Substitutions in a nanobody modeled against PqqD

The starting design is a 122-residue nanobody (VHH) that lays its CDR3 loop along a strand of coenzyme PQQ synthesis protein D (PqqD) from Ornithinimicrobium. Every structure and binding outcome described here is a prediction from models of the two proteins together, not a measurement.

Target sequence: MTAWERGEGWGVVDRPDGSDRGGCLYAASLVSGEIMVLQGAAAAVARAALESLDTTAIREAAAADLGVGQDEVDEDVVDELLEELVTLGLLRSR

Starting nanobody: QVQLQESGGGLVQAGGSLRLSCAASGNTSNIDAMGWYRQAPGKERELVAGISIGGSTYYADSVKGRFTISRDNAKNTVYLQMNSLKPEDTAVYYCAVLVGKGKFPFIGFLYWGQGTQVTVSS

Backbone model:
């Protein structure tokens, strides 16, 4: 079972602006100064991963966040999103 | 890298109008959205208005009905028409771009310019 956590040097803030579906997730790197903005499925997956949920629980939480059934959230897409967020440095696996 | 050039700020009386412009240059191929943030003294920077490459717009509740964002795709330029200005609109206004990376359109990187001062006197 893979657990996820915030990558070193990133600060994360949920903002209500920028989206009708619960705002945007803003992440700022203290190392590079870059600001990442996540919306929609990316924000939902990132929120769940930062709560240290496993991949199955992440899919369930993201579906609830997006207001869709779990069958509408492709497990392969969730896995690819998580890998991309690790590549970008926002997440790391434990 | 993307460079942003803002213009159109200034001093205006309450009830007046200003039009901000921002031209994006450099590596503009991956711009997913453009928009405006503002920051008043002692406050956090906030998103005021945005427009996606597909034309969808967003406005903060405090400016709906008074501000209009538009985009000239041929010039990579975004405009903010600000009408019925109030003293509480006084802020530094930052042009901003959201640059896409990788395969996921819901993940973007935010860059903003140096800002232009808008001052609304009563």
């Amino acid at each position: 079972m893979t657990a996820w956590e915030r990558g070193e040097g990133w600060g994360v803030v949920d903002r209500p602006d920028g989206s009708d579906r619960g705002g945007c997730l803003y992440a700022a790197s203290l190392v590079s100064g870059e600001i990442m903005v996540l919306q929609g499925a990316a924000a939902a997956v990132a929120r769940a991963a930062l709560e240290s949920l496993d991949t199955t629980a992440i899919r369930e939480a993201a579906a609830a966040d997006l207001g869709v059934g779990q069958d509408e959230v492709d497990e392969d897409v969730v896995d690819e999103l998580l890998e991309e967020l690790v590549t970008l440095g926002l997440l790391r696996s434990r | 890298q993307v460079q942003l050039q803002e213009s159109g700020g200034g001093l205006v009386q309450a009830g007046g109008s200003l039009r901000l412009s921002c031209a994006a240059s450099g590596n503009t191929s991956n711009i997913d959205a453009m928009g405006w943030y503002r920051q008043a003294p002692g406050k956090e920077r906030e998103l005021v208005a945005g427009i996606s490459i597909g034309g969808s717009t967003y406005y903060a509740d405090s400016v709906k009905g008074r501000f209009t964002i538009s985009r000239d795709n041929a010039k990579n330029t975004v405009y903010l028409q600000m009408n019925s200005l109030k003293p509480e609109d006084t802020a530094v206004y930052y042009c901003a771009v959201l640059v896409g990376k990788g395969k996921f359109p819901f993940i973007g990187f935010l860059y903003w310019g140096q800002g232009t001062q808008v001052t609304v006197s009563s």

Residues are numbered sequentially along each chain, without an antibody numbering scheme. The nanobody's F106, G108 and L110 form backbone-to-backbone hydrogen bonds with the target's Q39, V37 and I35, respectively. Nearby, F104, I107 and F109 rest against helical and strand residues, and Y111 hydrogen-bonds to target E34. The framework and CDR2 reach the target's R15, D17, G18 and Y26. Each mutant is built on, and compared with, the best design so far, called the working design. All substitutions are in the nanobody.

L98F, in CDR3, ranks worse than the starting design. The leucine lies against target V37, whereas the phenylalanine cannot be placed reliably in the model. A rigid ring may be too bulky for this spot.

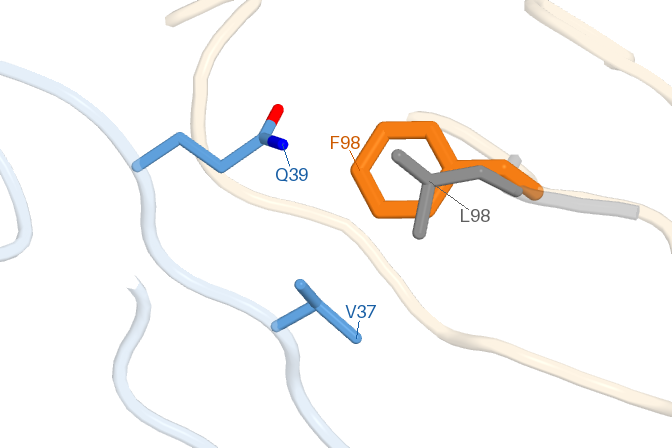
L98F near target V37 and Q39, with the old side chain in gray, the new one in orange and the target's residues in blue. Only one of the repeated predictions is pictured each time, with dashes for its possible hydrogen bonds; the text goes by what most predictions agree on, which may be fewer bonds.

Y58D+F106E+G108L+L110D outperforms the starting design in silico and becomes the working design. The three CDR3 positions keep their backbone bonds, although D110 lacks the leucine's contact with target V37. In CDR2, D58 gives up the tyrosine's contacts with target D17 and G18. Elsewhere, nanobody K103 gains a salt bridge to target E80, while the framework's bonds to target Y26 and R15 disappear and L98 loosens from V37. With the substitutions made together, none can be credited alone.

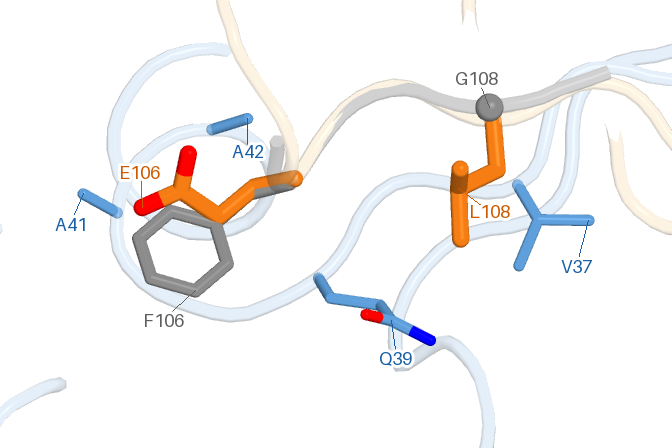
F106E and G108L with target V37, Q39, A41 and A42.

D110L ranks about level with the working design, so aspartate stays. Restoring leucine keeps the interactions with target I35 and recovers contact with V37. That extra hydrophobic contact brings no net predicted benefit, and the reversal suggests that L110D is not essential to the preceding gain.

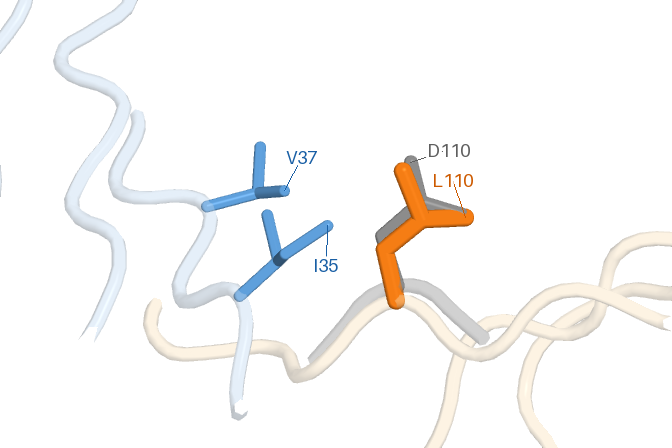
D110L beside target I35 and V37.

L98Y is expected to hurt binding. The leucine now only grazes target V37, the tyrosine finds no lasting partner, and the salt bridge from nanobody K103 to target E80 is lost. As with phenylalanine, an aromatic ring may disturb the base of CDR3.

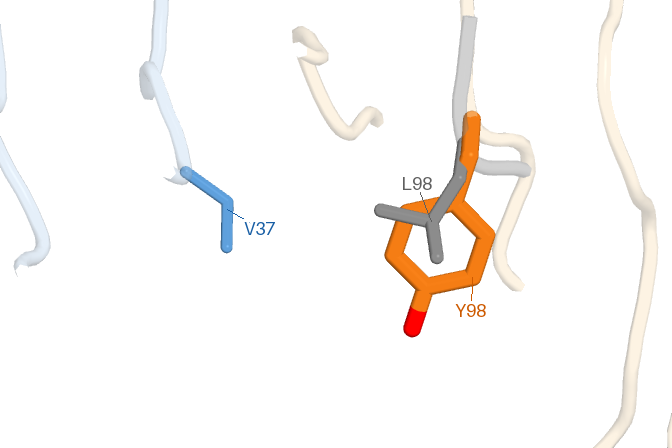
L98Y with target V37.

G100R, also in CDR3, ranks better and is carried forward. Neither glycine nor arginine holds a contact with the target, but nanobody K103 gains a backbone hydrogen bond to target E84, while I107 loses touch with target L88. The effect is probably indirect: replacing glycine could steady the loop, and a positive charge may suit this acidic target.

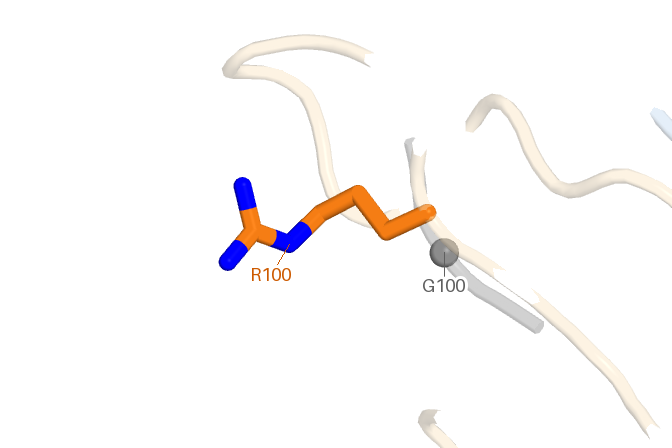
G100R, with no target residue close enough to be drawn.

D110T underperforms in silico. In the current working design, the aspartate lies against both I35 and V37 of the target. Threonine keeps the backbone bond to I35 but loses both packing contacts, perhaps because its side chain, branched right beside the backbone, fits this surface less well.

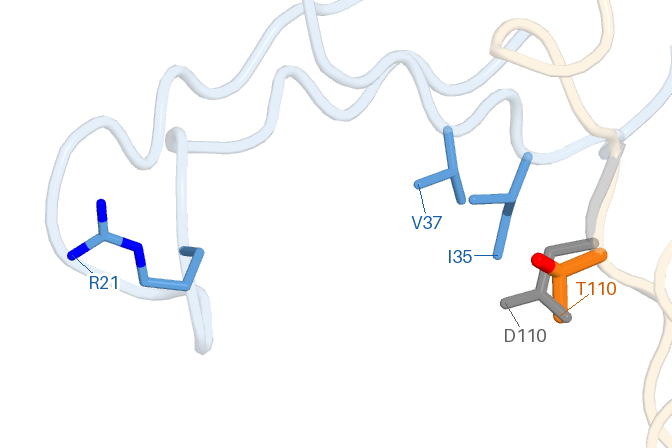
D110T among target R21, I35 and V37.

K103L leaves the ranking essentially unchanged and is not adopted. Leucine makes the same backbone hydrogen bond to target E84 as lysine. A bond through the main chain needs no particular side chain, which may explain why the positive charge is dispensable here.

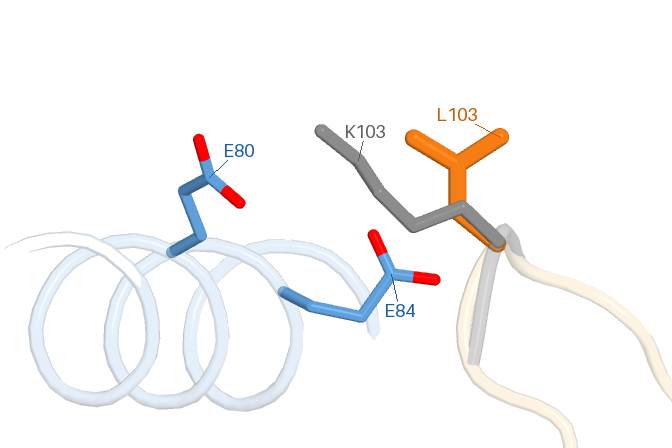
K103L near target E80 and E84.

F104G ranks far worse. The phenylalanine rests against E80, L81 and E84 on a target helix, where a ring can cover both the leucine and the nonpolar stems of the glutamates. With glycine, the model gives no dependable placement. Losing the ring and loosening the backbone plausibly removes an anchor for the loop.

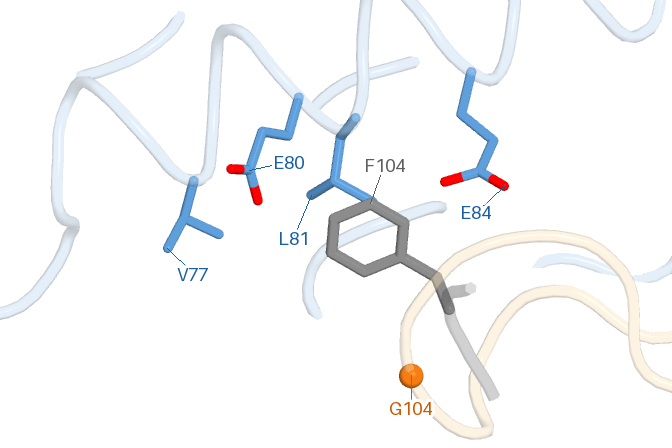
F104G beside target V77, E80, L81 and E84.

With E106Y, the design ranks worse. Tyrosine preserves both the backbone bond and the packing that glutamate has with Q39, in a target loop. The contacts therefore do not explain the decline.

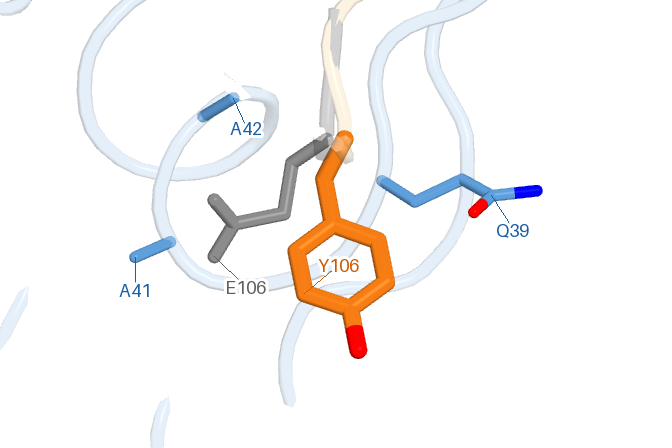
E106Y with target Q39, A41 and A42.

D110Y is predicted to hurt. Tyrosine retains the aspartate's backbone bond to target I35 and its contacts with I35 and V37, and nanobody I107 even regains target L88. No lost contact accounts for the result, though the large ring may be awkward to accommodate beside the strand.

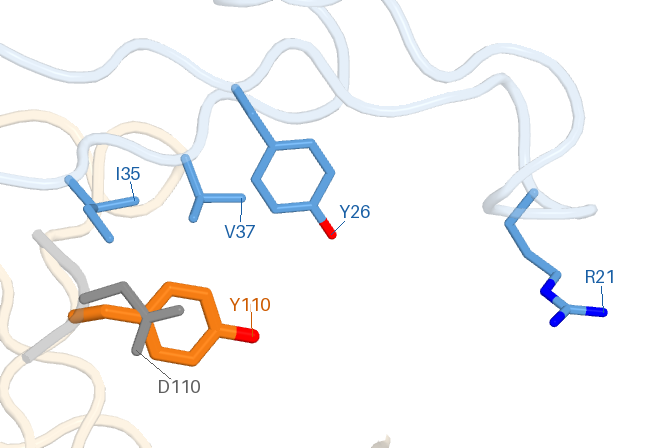
D110Y among target R21, Y26, I35 and V37.

Y111L, at the end of CDR3, ranks below the working design. The tyrosine hydrogen-bonds to E34 on the target strand, while leucine has no hydroxyl to offer and makes no persistent contact. The backbone bond from nanobody K103 to target E84 also goes, suggesting that the disturbance spreads along the loop.

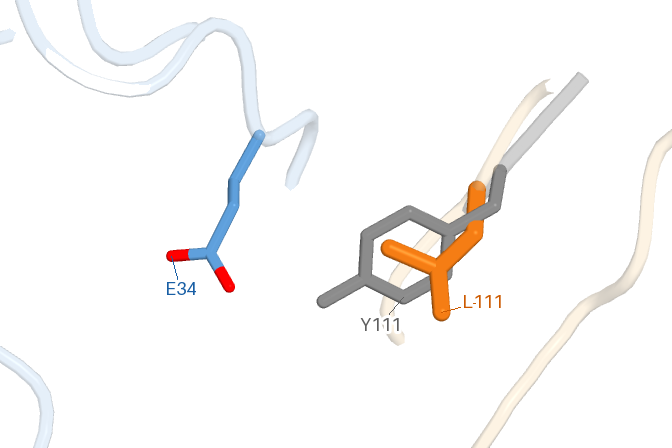
Y111L with target E34.

D58Y+K101R+E106L+D110E performs about the same in silico, and the working design stands. Position 58 stays clear of the target, R101 preserves the lysine's salt bridge to target E34, and L106 engages target Q39 as glutamate does. E110 holds target I35 but not V37. The nanobody also loses the K103 bond to E84 and the F109 contact with E34. Each substitution may be tolerated, or gains and losses may cancel.

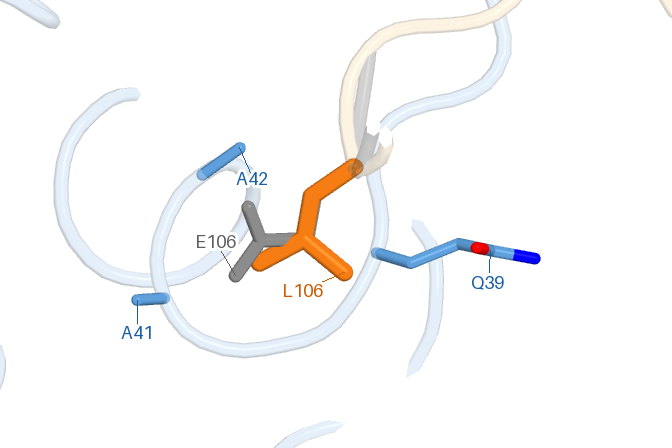
E106L with target Q39, A41 and A42.

L108T ranks worse. Both residues make the backbone bond to target V37, so the contacts show no cause. Threonine is smaller, more polar and branched at its beta carbon, and any of these differences could matter.

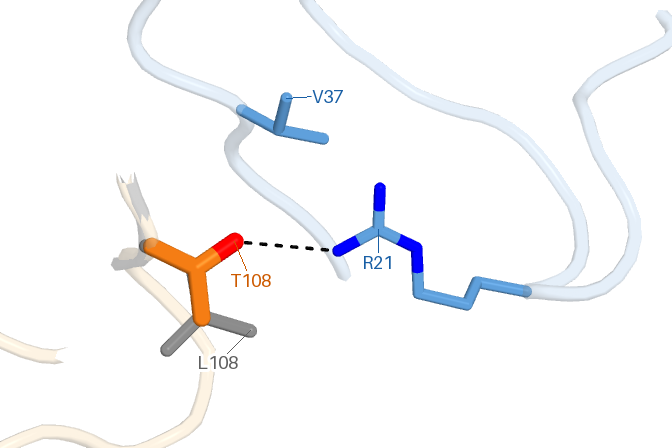
L108T near target R21 and V37.

Y111K is expected to hurt binding. Lysine replaces the tyrosine's hydrogen bond to target E34 with a salt bridge, and nanobody I107 picks up target L38, but K103 loses its bond to target E84. An exposed charge pair competes with water, and a flexible lysine may not hold the loop as tyrosine does.

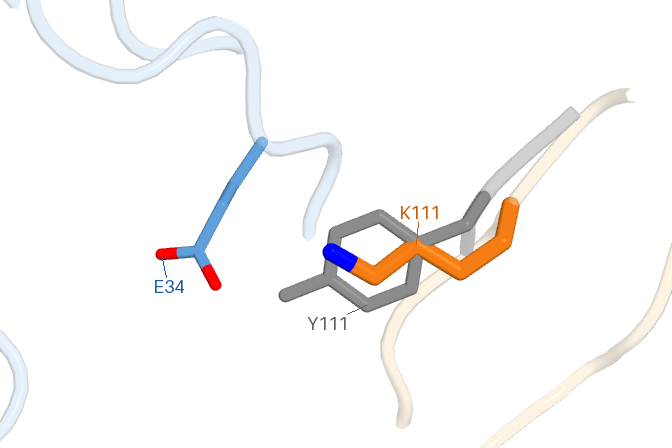
Y111K with target E34.

F109L underperforms the working design in silico. Phenylalanine spans the target's E34, M36 and L88, linking strand and helix, whereas leucine reaches only M36. Nanobody I107 gains contacts with target L38 and L88, and K101 trades its E34 salt bridge for contact with L88. These shifts apparently cannot replace the broad ring.

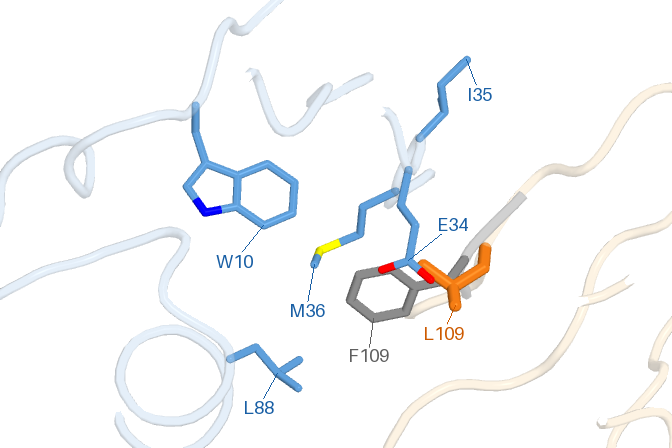
F109L among target W10, E34, I35, M36 and L88.

A33I, in CDR1, is expected to help and joins the working design. Neither residue maintains contact with the target, and the only new interaction is between nanobody Q1 and target E34. The larger hydrophobic side chain might support CDR3 from within the nanobody, but the contacts do not establish this.

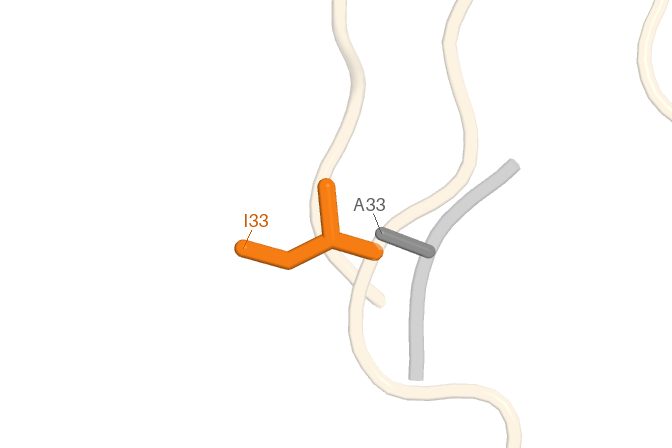
A33I, with no target residue near enough to appear.

L108V ranks worse, although the backbone bond to target V37 survives. Because valine is nonpolar, threonine's polarity is unlikely to be the whole explanation at this position. Both replacements are shorter than leucine and beta-branched, which points to size or shape.

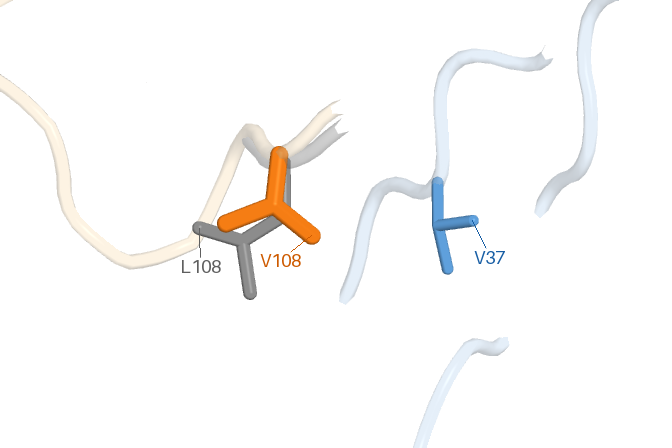
L108V beside target V37.

Y111F is predicted to hurt. The tyrosine now both hydrogen-bonds to target E34 and lies against it, while phenylalanine merely brushes it. Nanobody Q1 also loses a hydrogen bond to the backbone of target S32, and I107 loses contact with target E84. Since only the hydroxyl is removed, the ring alone appears insufficient.

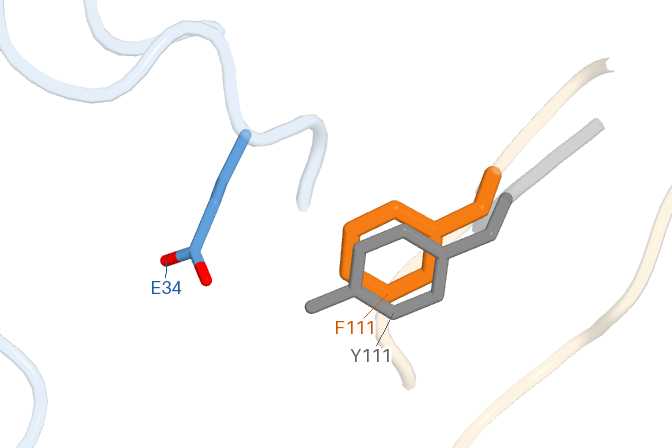
Y111F with target E34.

G102R, within CDR3, ranks far worse. Glycine sits at the fringe of target E84, and arginine finds no stable partner. The surrounding contacts rearrange: nanobody K101 switches its salt bridge from target E34 to E84, K103 loses its bond to E84, I107 leaves target A42, and E106 gains target G40 and A41. The loop may need a backbone shape that glycine adopts most easily.

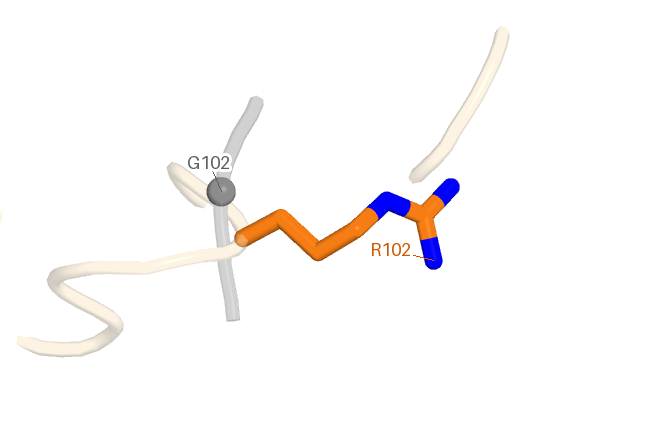
G102R, with the old binder laid onto the new pose and no target residue close enough to be drawn.

The best design overall carries A33I+Y58D+G100R+F106E+G108L+L110D. It ranks far better than the start in silico, and its predicted interface is of moderate confidence.

Final nanobody: QVQLQESGGGLVQAGGSLRLSCAASGNTSNIDIMGWYRQAPGKERELVAGISIGGSTDYADSVKGRFTISRDNAKNTVYLQMNSLKPEDTAVYYCAVLVRKGKFPEILFDYWGQGTQVTVSS

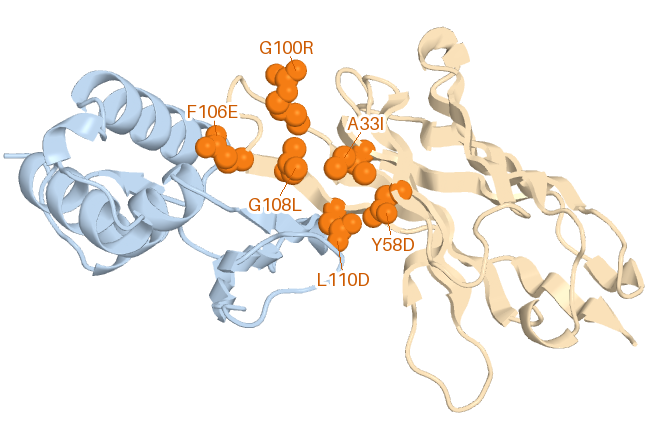
The whole final complex, with the target in pale blue, the nanobody in pale orange and the side chains that differ from the start as orange spheres.

The predictions favor a binder whose CDR3 pairs with the target's I35, V37 and Q39 through the backbone at positions 110, 108 and 106, with hydrophobic side chains alongside. Phenylalanine at 104 covers the target helix around L81, and phenylalanine at 109 spans M36 and L88. I107, never varied, lies between them against M36, A42, E84 and L85. Tyrosine at 111 is preferred over leucine, lysine or phenylalanine for engaging target E34, which also forms a salt bridge with nanobody K101.

Side chains matter even where the bond is through the backbone. Position 108 favors leucine over threonine or valine, and 106 favors glutamate over tyrosine. Position 110 accepts aspartate or leucine but fares worse with threonine or tyrosine. In the final model, D110 forms a salt bridge with target R21, a loop residue also met by the nanobody's Y37, V97, L98 and W112. Position 103 accepts either lysine or leucine.

Away from direct contact, the models favor isoleucine at 33 and arginine at 100. They argue against aromatic rings at 98, against shrinking the phenylalanines at 104 and 109, and especially against putting glycine at 104 or arginine in place of the glycine at 102.